The surface this binder covers is a patchwork of short helices and glycine-rich loops, with hydrophobic side chains lying among charged, mostly acidic ones. It belongs to a putative DNA-binding protein from Micromonosporaceae, and the binder is a helical miniprotein of 63 residues. Nothing here is measured: structures and outcomes alike are computed predictions.

Target sequence: MVADISVSLDGYVTGPHPGLDNGLGDGGEPLHTWAFAGDAVDREILVAGTEATGVVVMGRRLFDIIDGPRGWNDEVGYGAEQAAQPPLLVVTRTPPDRARLADRTTFVVDGIRSAVAKAVAMAGERAVVIMGGGQTVRTAVEAGVVDELHLHLAPLLLGGGTPLWGGGTAPRRLRQIHVRPSATATHLTYRVD

Starting binder: SPEVERRVKELIAEVREMLKKGIIIKFQANFMIGILRGNPNPRAIKLIEESIRENKERFRASQ

Modelled complex:
């Protein structure tokens, strides 16, 4: 299972004050420049990643943003370039009564381990990818269900926002698999043991 | 604001034209439109305008 997320040099996955109308937080838009700037390395990574993805896993906060009226649809969102966008799996203790994206979304209420097990069954031979938010990625790593971290390190200092790593995390070593720099990001692949 | 709405519509139309012409791929168009619809503050608009120019320049250099 892969955790795939963009992060600032100072360790944030959003700027300050993220919310429904401010999904990346204050000044967070350059976190994703690599996805649209057109660098050849970036395009290769984007295409390979979306083609490999069978299920996208996320937390409730990220889901609420993409389910909003300005969120993902047939034109906009991860995998929108494909004939069928990957199904979504949302980890939450309190699933919504209704959701605009309900027809492609599965809600899991009994934690990240159960969510990943279900996502693996749904994905078949394709990848299960956790995309955020930061707390969901952190929880998945701590639970031991993440095999690889795919980090897109933006050349950006946010100075605040949603941290990817918290102060309560025990020290652990990672194995570096790949490092691919581009004009707009450093793409890091780590194995988590 | 009506001025921001008009600019956003103009930029989305430009992004779609770039996609049709092969200047960008669908993934890039997807992200650009998502940013413009989500929170089109002045910083976001400037970032998209710069990226449009850079992608057009890169495309011309590759012809």
């Amino acid at each position: 299972m892969v955790a795939d997320i963009s992060v600032s040099l100072d360790g944030y996955v959003t700027g300050p004050h993220p919310g429904l109308d401010n999904g990346l937080g204050d000044g967070g838009e350059p976190l994703h420049t690599w996805a649209f700037a057109g660098d050849a390395v970036d395009r290769e990574i984007l295409v390979a990643g979306t083609e490999a993805t069978g299920v996208v896993v996320m937390g409730r906060r990220l889901f609420d943003i993409i389910d909003g009226p300005r969120g993902w649809n047939d034109e906009v969102g991860y995998g929108a370039e494909q004939a069928a966008q990957p199904p979504l799996l949302v980890v939450t203790r309190t699933p919504p009564d209704r959701a605009r994206l309900a027809d492609r979304t599965t809600f899991v209420v009994d934690g990240i381990r159960s969510a990943v097990a279900k996502a693996v069954a749904m994905a078949g031979e394709r990848a299960v990818v956790i995309m955020g938010g930061g707390q969901t990625v952190r929880t998945a790593v701590e639970a031991g269900v993440v095999d690889e971290l795919h980090l897109h390190l933006a050349p950006l200092l946010l100075g605040g926002g949603t941290p990817l790593w918290g102060g309560g995390t025990a020290p652990r070593r990672l194995r570096q698999i790949h490092v691919r720099p581009s004009a707009t990001a450093t793409h890091l692949t780590y194995r988590v043991d | 604001s009506p001025e921001v709405e008009r600019r956003v519509k103009e930029l989305i139309a430009e992004v779609r034209e770039m996609l049709k012409k092969g200047i960008i791929i669908k993934f890039q168009a997807n992200f650009m439109i998502g940013i413009l619809r989500g929170n089109p503050n002045p910083r976001a608009i400037k970032l998209i305008e710069e990226s449009i120019r850079e992608n057009k320049e890169r495309f011309r250099a590759s012809q």

Each variant is built on and compared with the baseline, the best design so far.

## Variant 1: A44S

Binder A44, in helix 3, rests against target E29. What does adding a hydroxyl do?

Prediction: A44S strongly stabilizes the complex and enters the baseline. Serine only grazes E29, while binder R37 trades its salt bridge with target E75 for a hydrogen bond to the target's P69 backbone, and binder N39 bonds to the backbone of target G23. The benefit may come from this wider adjustment.

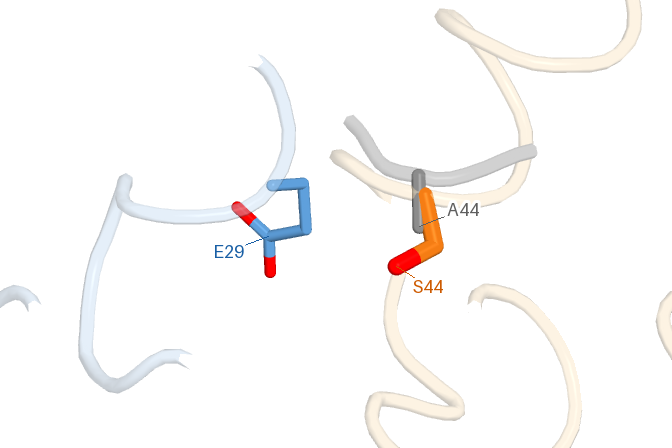
A44S beside target E29, with the old side chain gray, the new one orange and the target blue. Throughout, dashed lines are the polar contacts of just the one model drawn; some don't hold up in repeat predictions, and the text doesn't count them.

## Variant 2: A29K

Binder A29, in helix 2, has no steady partner on the target. Does lysine change anything?

Prediction: A29K stabilizes the complex and is kept. Lysine forms a salt bridge with target E75, and neighboring binder N30 gains hydrogen bonds to target E81 and the G77 backbone. A long, positive side chain plausibly suits this acidic loop.

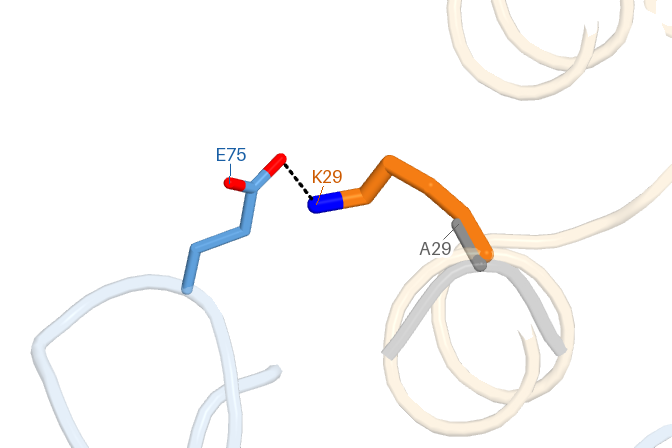
A29K with target E75.

## Variant 3: S44A

Binder S44 makes only glancing contact with target E29. With K29 in place, what if alanine returns?

Prediction: S44A greatly destabilizes the complex, so serine stays. Alanine again leans on E29, but binder N30 loses its new hydrogen bonds and binder E5 its salt bridge with target R70. Again, this position seems to influence how the whole binder sits.

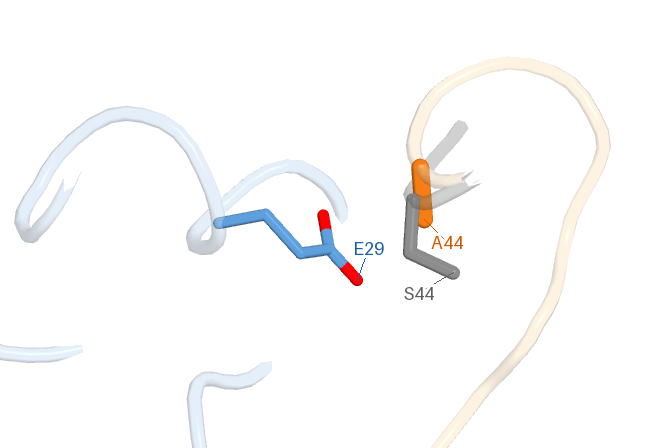
S44A with target E29.

## Variant 4: N55Q

In helix 3, binder N55 hydrogen-bonds to the backbone of target A37. Does a longer amide matter?

Prediction: Stability is about the same with N55Q, which is not kept. Glutamine lies against A37 and bonds to the backbone of target F36, apparently an even exchange.

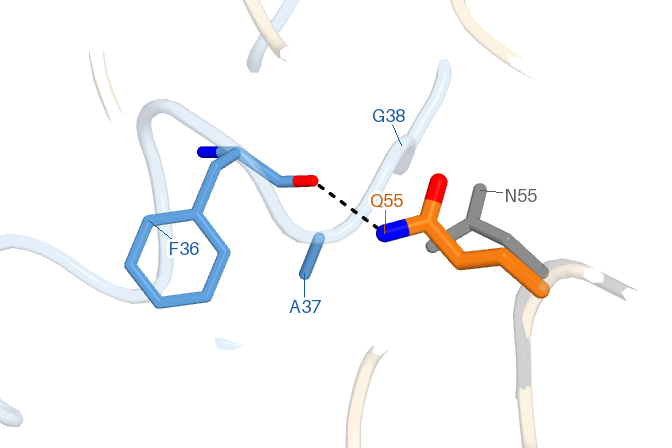
N55Q with target F36, A37 and G38.

## Variant 5: L47V

Binder L47, in helix 3, nestles against target E29, P30 and F36. How does the shorter valine fare?

Prediction: The complex is severely destabilized, and L47V is set aside. The binder adopts a different pose, with valine against target A117 and K118. Leucine's reach is probably needed to fill the original site.

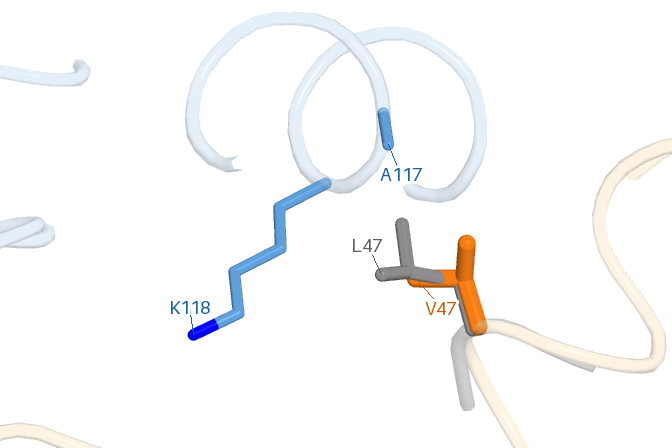
L47V with target A117 and K118, the old binder overlaid on the new pose.

## Variant 6: R43E

Binder R43, in helix 3, forms a salt bridge with target E29, hydrogen-bonds to N22 and lies along D26 and G27. What follows from reversing its charge?

Prediction: R43E destabilizes the complex, so arginine remains. Glutamate keeps only a faint contact with E29, although binder S44 gains a hydrogen bond to that residue. An acid is likely unwelcome beside the target's own carboxylates.

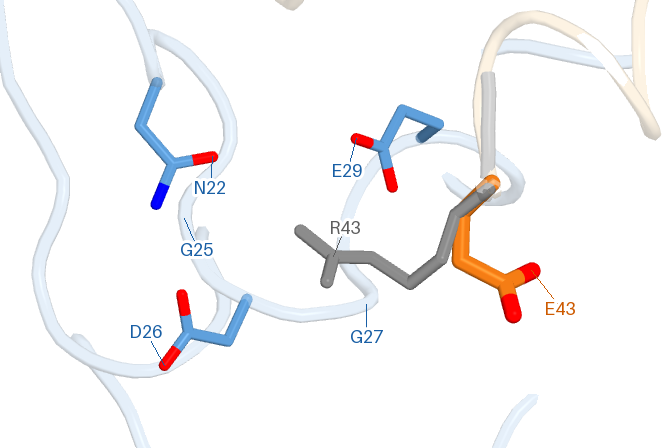
R43E with target N22, D26, G27 and E29.

## Variant 7: F31D

The ring of binder F31, in helix 2, sits against target A35, F36 and L46. What happens with aspartate there?

Prediction: F31D sharply destabilizes the complex and is dropped. No reliable pose emerges, presumably because a small, charged group cannot cover this hydrophobic patch and is costly to bury.

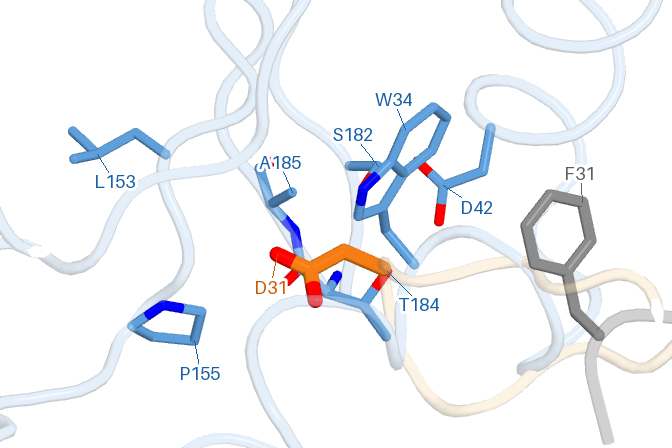
The F31D variant overlaid on the baseline's pose, with target residues including W34, D42 and L153.

## Variant 8: G34V

Binder G34, in helix 2, just brushes target V76. What does a valine side chain bring?

Prediction: G34V heavily destabilizes the complex, and glycine stays. The binder can no longer be placed with confidence. Valine branches right beside the backbone, which may crowd the interface or strain the helix.

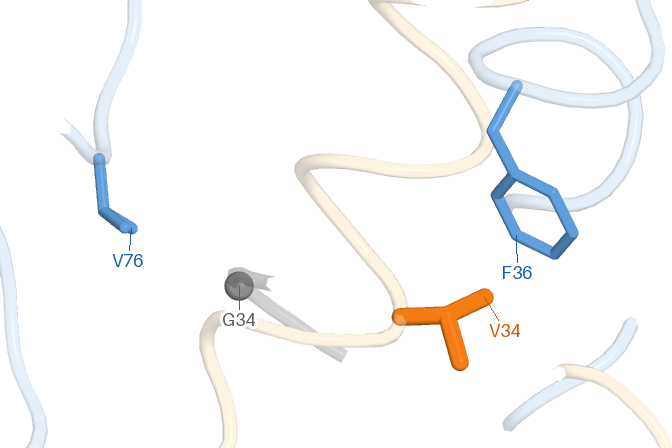
The G34V variant overlaid on the baseline's pose, with target F36 and V76.

## Variant 9: G34M

Take the same binder glycine, lightly touching target V76. How does methionine compare?

Prediction: G34M leaves stability essentially unchanged and is not adopted. Methionine settles against V76, while binder R37 stops resting on target R70. A larger, flexible residue fits, so valine's difficulty is probably shape rather than size.

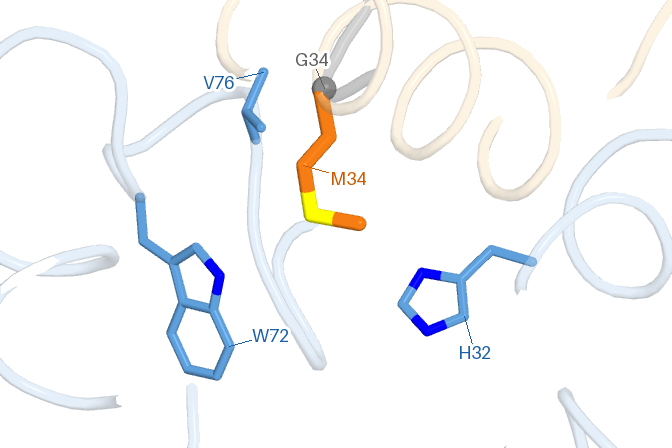
G34M with target H32, W72 and V76.

## Variant 10: G38S

At the end of helix 2, binder G38 makes backbone-to-backbone hydrogen bonds with target N22 and G23. What is the effect of serine?

Prediction: The complex is about as stable with G38S, and the baseline stands. Those bonds persist, as they need no side chain. Binder N39 gains hydrogen bonds to target N22 and E29, while binder L47 loses touch with target P30.

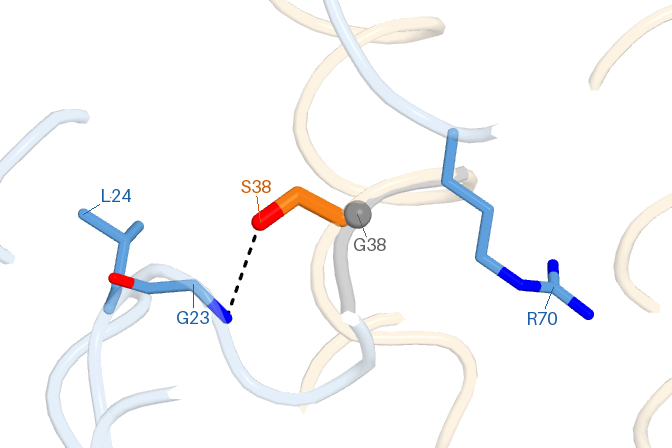
G38S with target G23, L24 and R70.

## Variant 11: N30T

Binder N30, in helix 2, touches target V76 and hydrogen-bonds to E81 and the G77 backbone. Where does threonine leave things?

Prediction: N30T has little effect on stability and is not retained. Threonine keeps the V76 contact and bonds to the backbone of target E75 instead. This loop seems to offer alternative partners to a small polar residue.

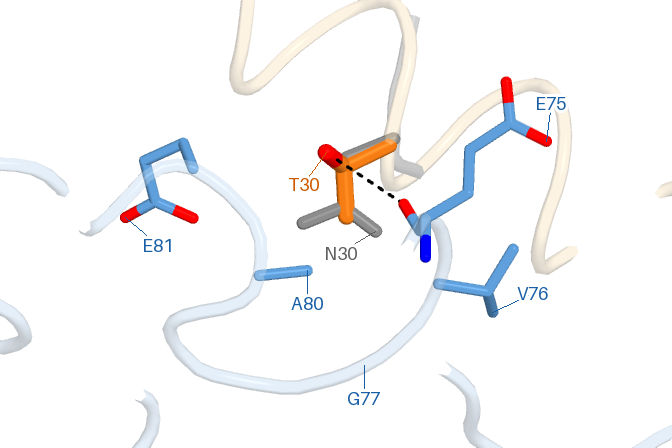
N30T with target E75, V76, G77 and E81.

## Variant 12: G38H

Return to binder G38 and its backbone bonds with target N22 and G23. What about a histidine ring?

Prediction: G38H is roughly neutral for stability, so glycine remains. Histidine bonds to the backbone of target R70 instead, and binder N39 again gains bonds to target N22 and E29, perhaps offsetting the loss.

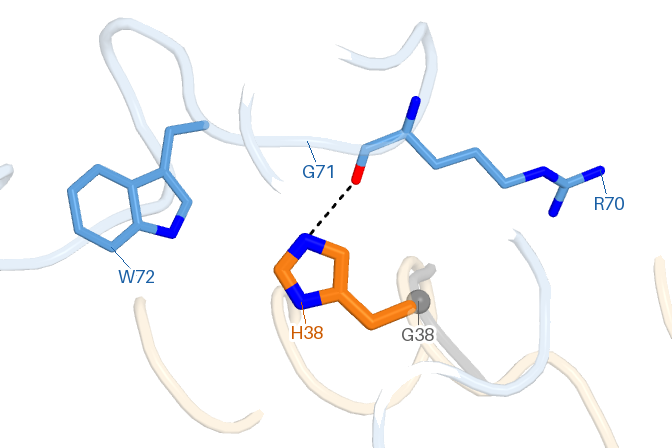
G38H with target R70, G71 and W72.

## Variant 13: Q28W

Binder Q28, in helix 2, lies against target F36 and hydrogen-bonds to its backbone. How does tryptophan do here?

Prediction: Q28W destabilizes the complex and is discarded. The ring contacts target F36, G38 and R43, but the backbone bond disappears, as does the one from binder N55 to target A37. Added packing apparently fails to repay those polar contacts.

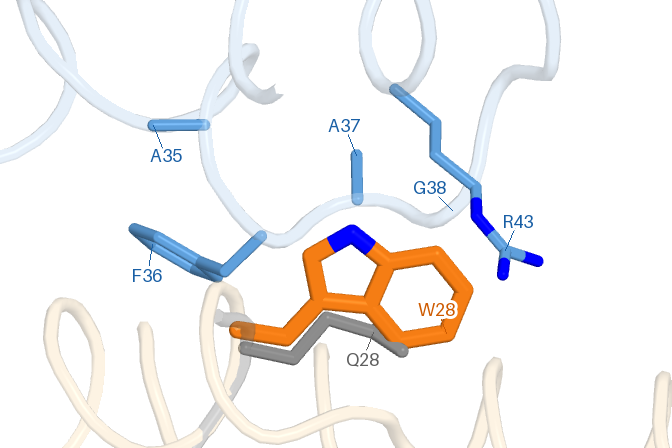
Q28W with target F36, A37, G38 and R43.

## Variant 14: F27G

Binder F27, in helix 2, presses against target L46, V47, T50 and E81. What if its side chain is removed?

Prediction: Stability hardly changes, and F27G is not carried forward. Glycine merely skims target A35, L46 and E81. Other contacts shift, with binder F31 reaching target H32, but they do not clearly explain why losing the ring costs so little.

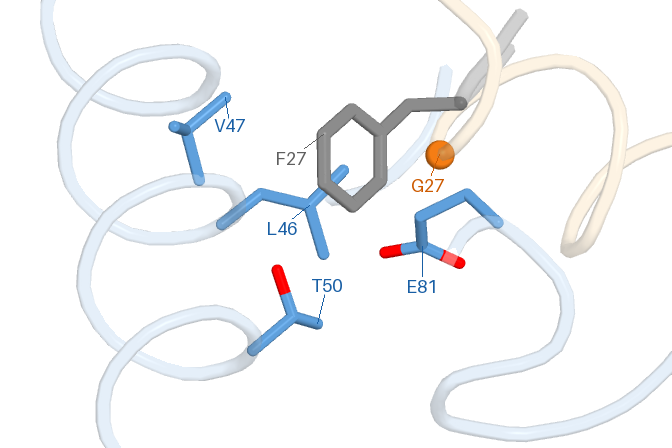
F27G with target L46, V47, T50 and E81.

## Variant 15: I25D

Binder I25, in the loop before helix 2, leans on target R43. What does aspartate do in its place?

Prediction: I25D stabilizes the complex and joins the baseline. Aspartate keeps the contact and adds a salt bridge with that arginine, while binder R58 comes to rest on target G38. Charge complementarity is the likely reason.

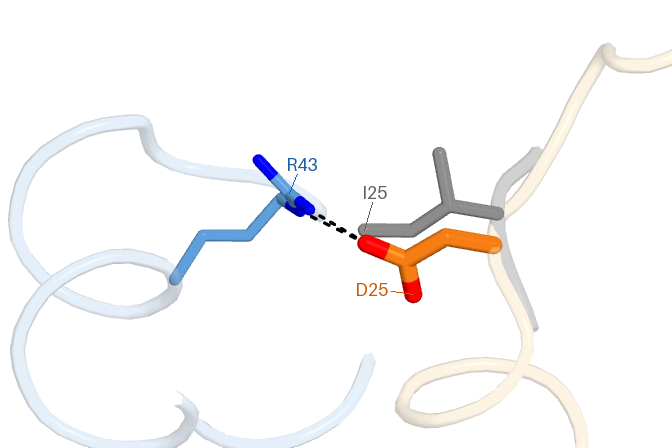
I25D with target R43.

## What the target wants

The best design combines I25D, A29K and A44S, and is predicted to form a far more stable complex than the start, with a confidently modelled interface.

Final binder: SPEVERRVKELIAEVREMLKKGIIDKFQKNFMIGILRGNPNPRSIKLIEESIRENKERFRASQ

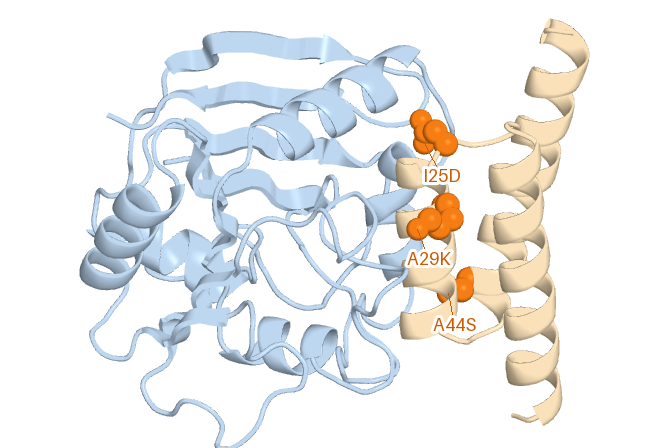
The final complex, with the target pale blue, the binder pale orange and side chains that differ from the start as orange spheres.

The predictions favor a hydrophobic center around target F36, supplied by binder F31 and L47, with the amide of binder Q28 bonding to the target backbone. Around it they favor complementary charges: binder D25 facing target R43, binder R43 facing target E29, and binder K29 near target E75, whose backbone it contacts in the final model. At binder position 44, serine is strongly preferred to alanine.

Binder positions 27, 30, 38 and 55 tolerate the substitutions tried, and 34 accepts glycine or methionine. The binder residues predicted to be best avoided are an acid at 31 or 43, valine at 34 or 47, and tryptophan at 28.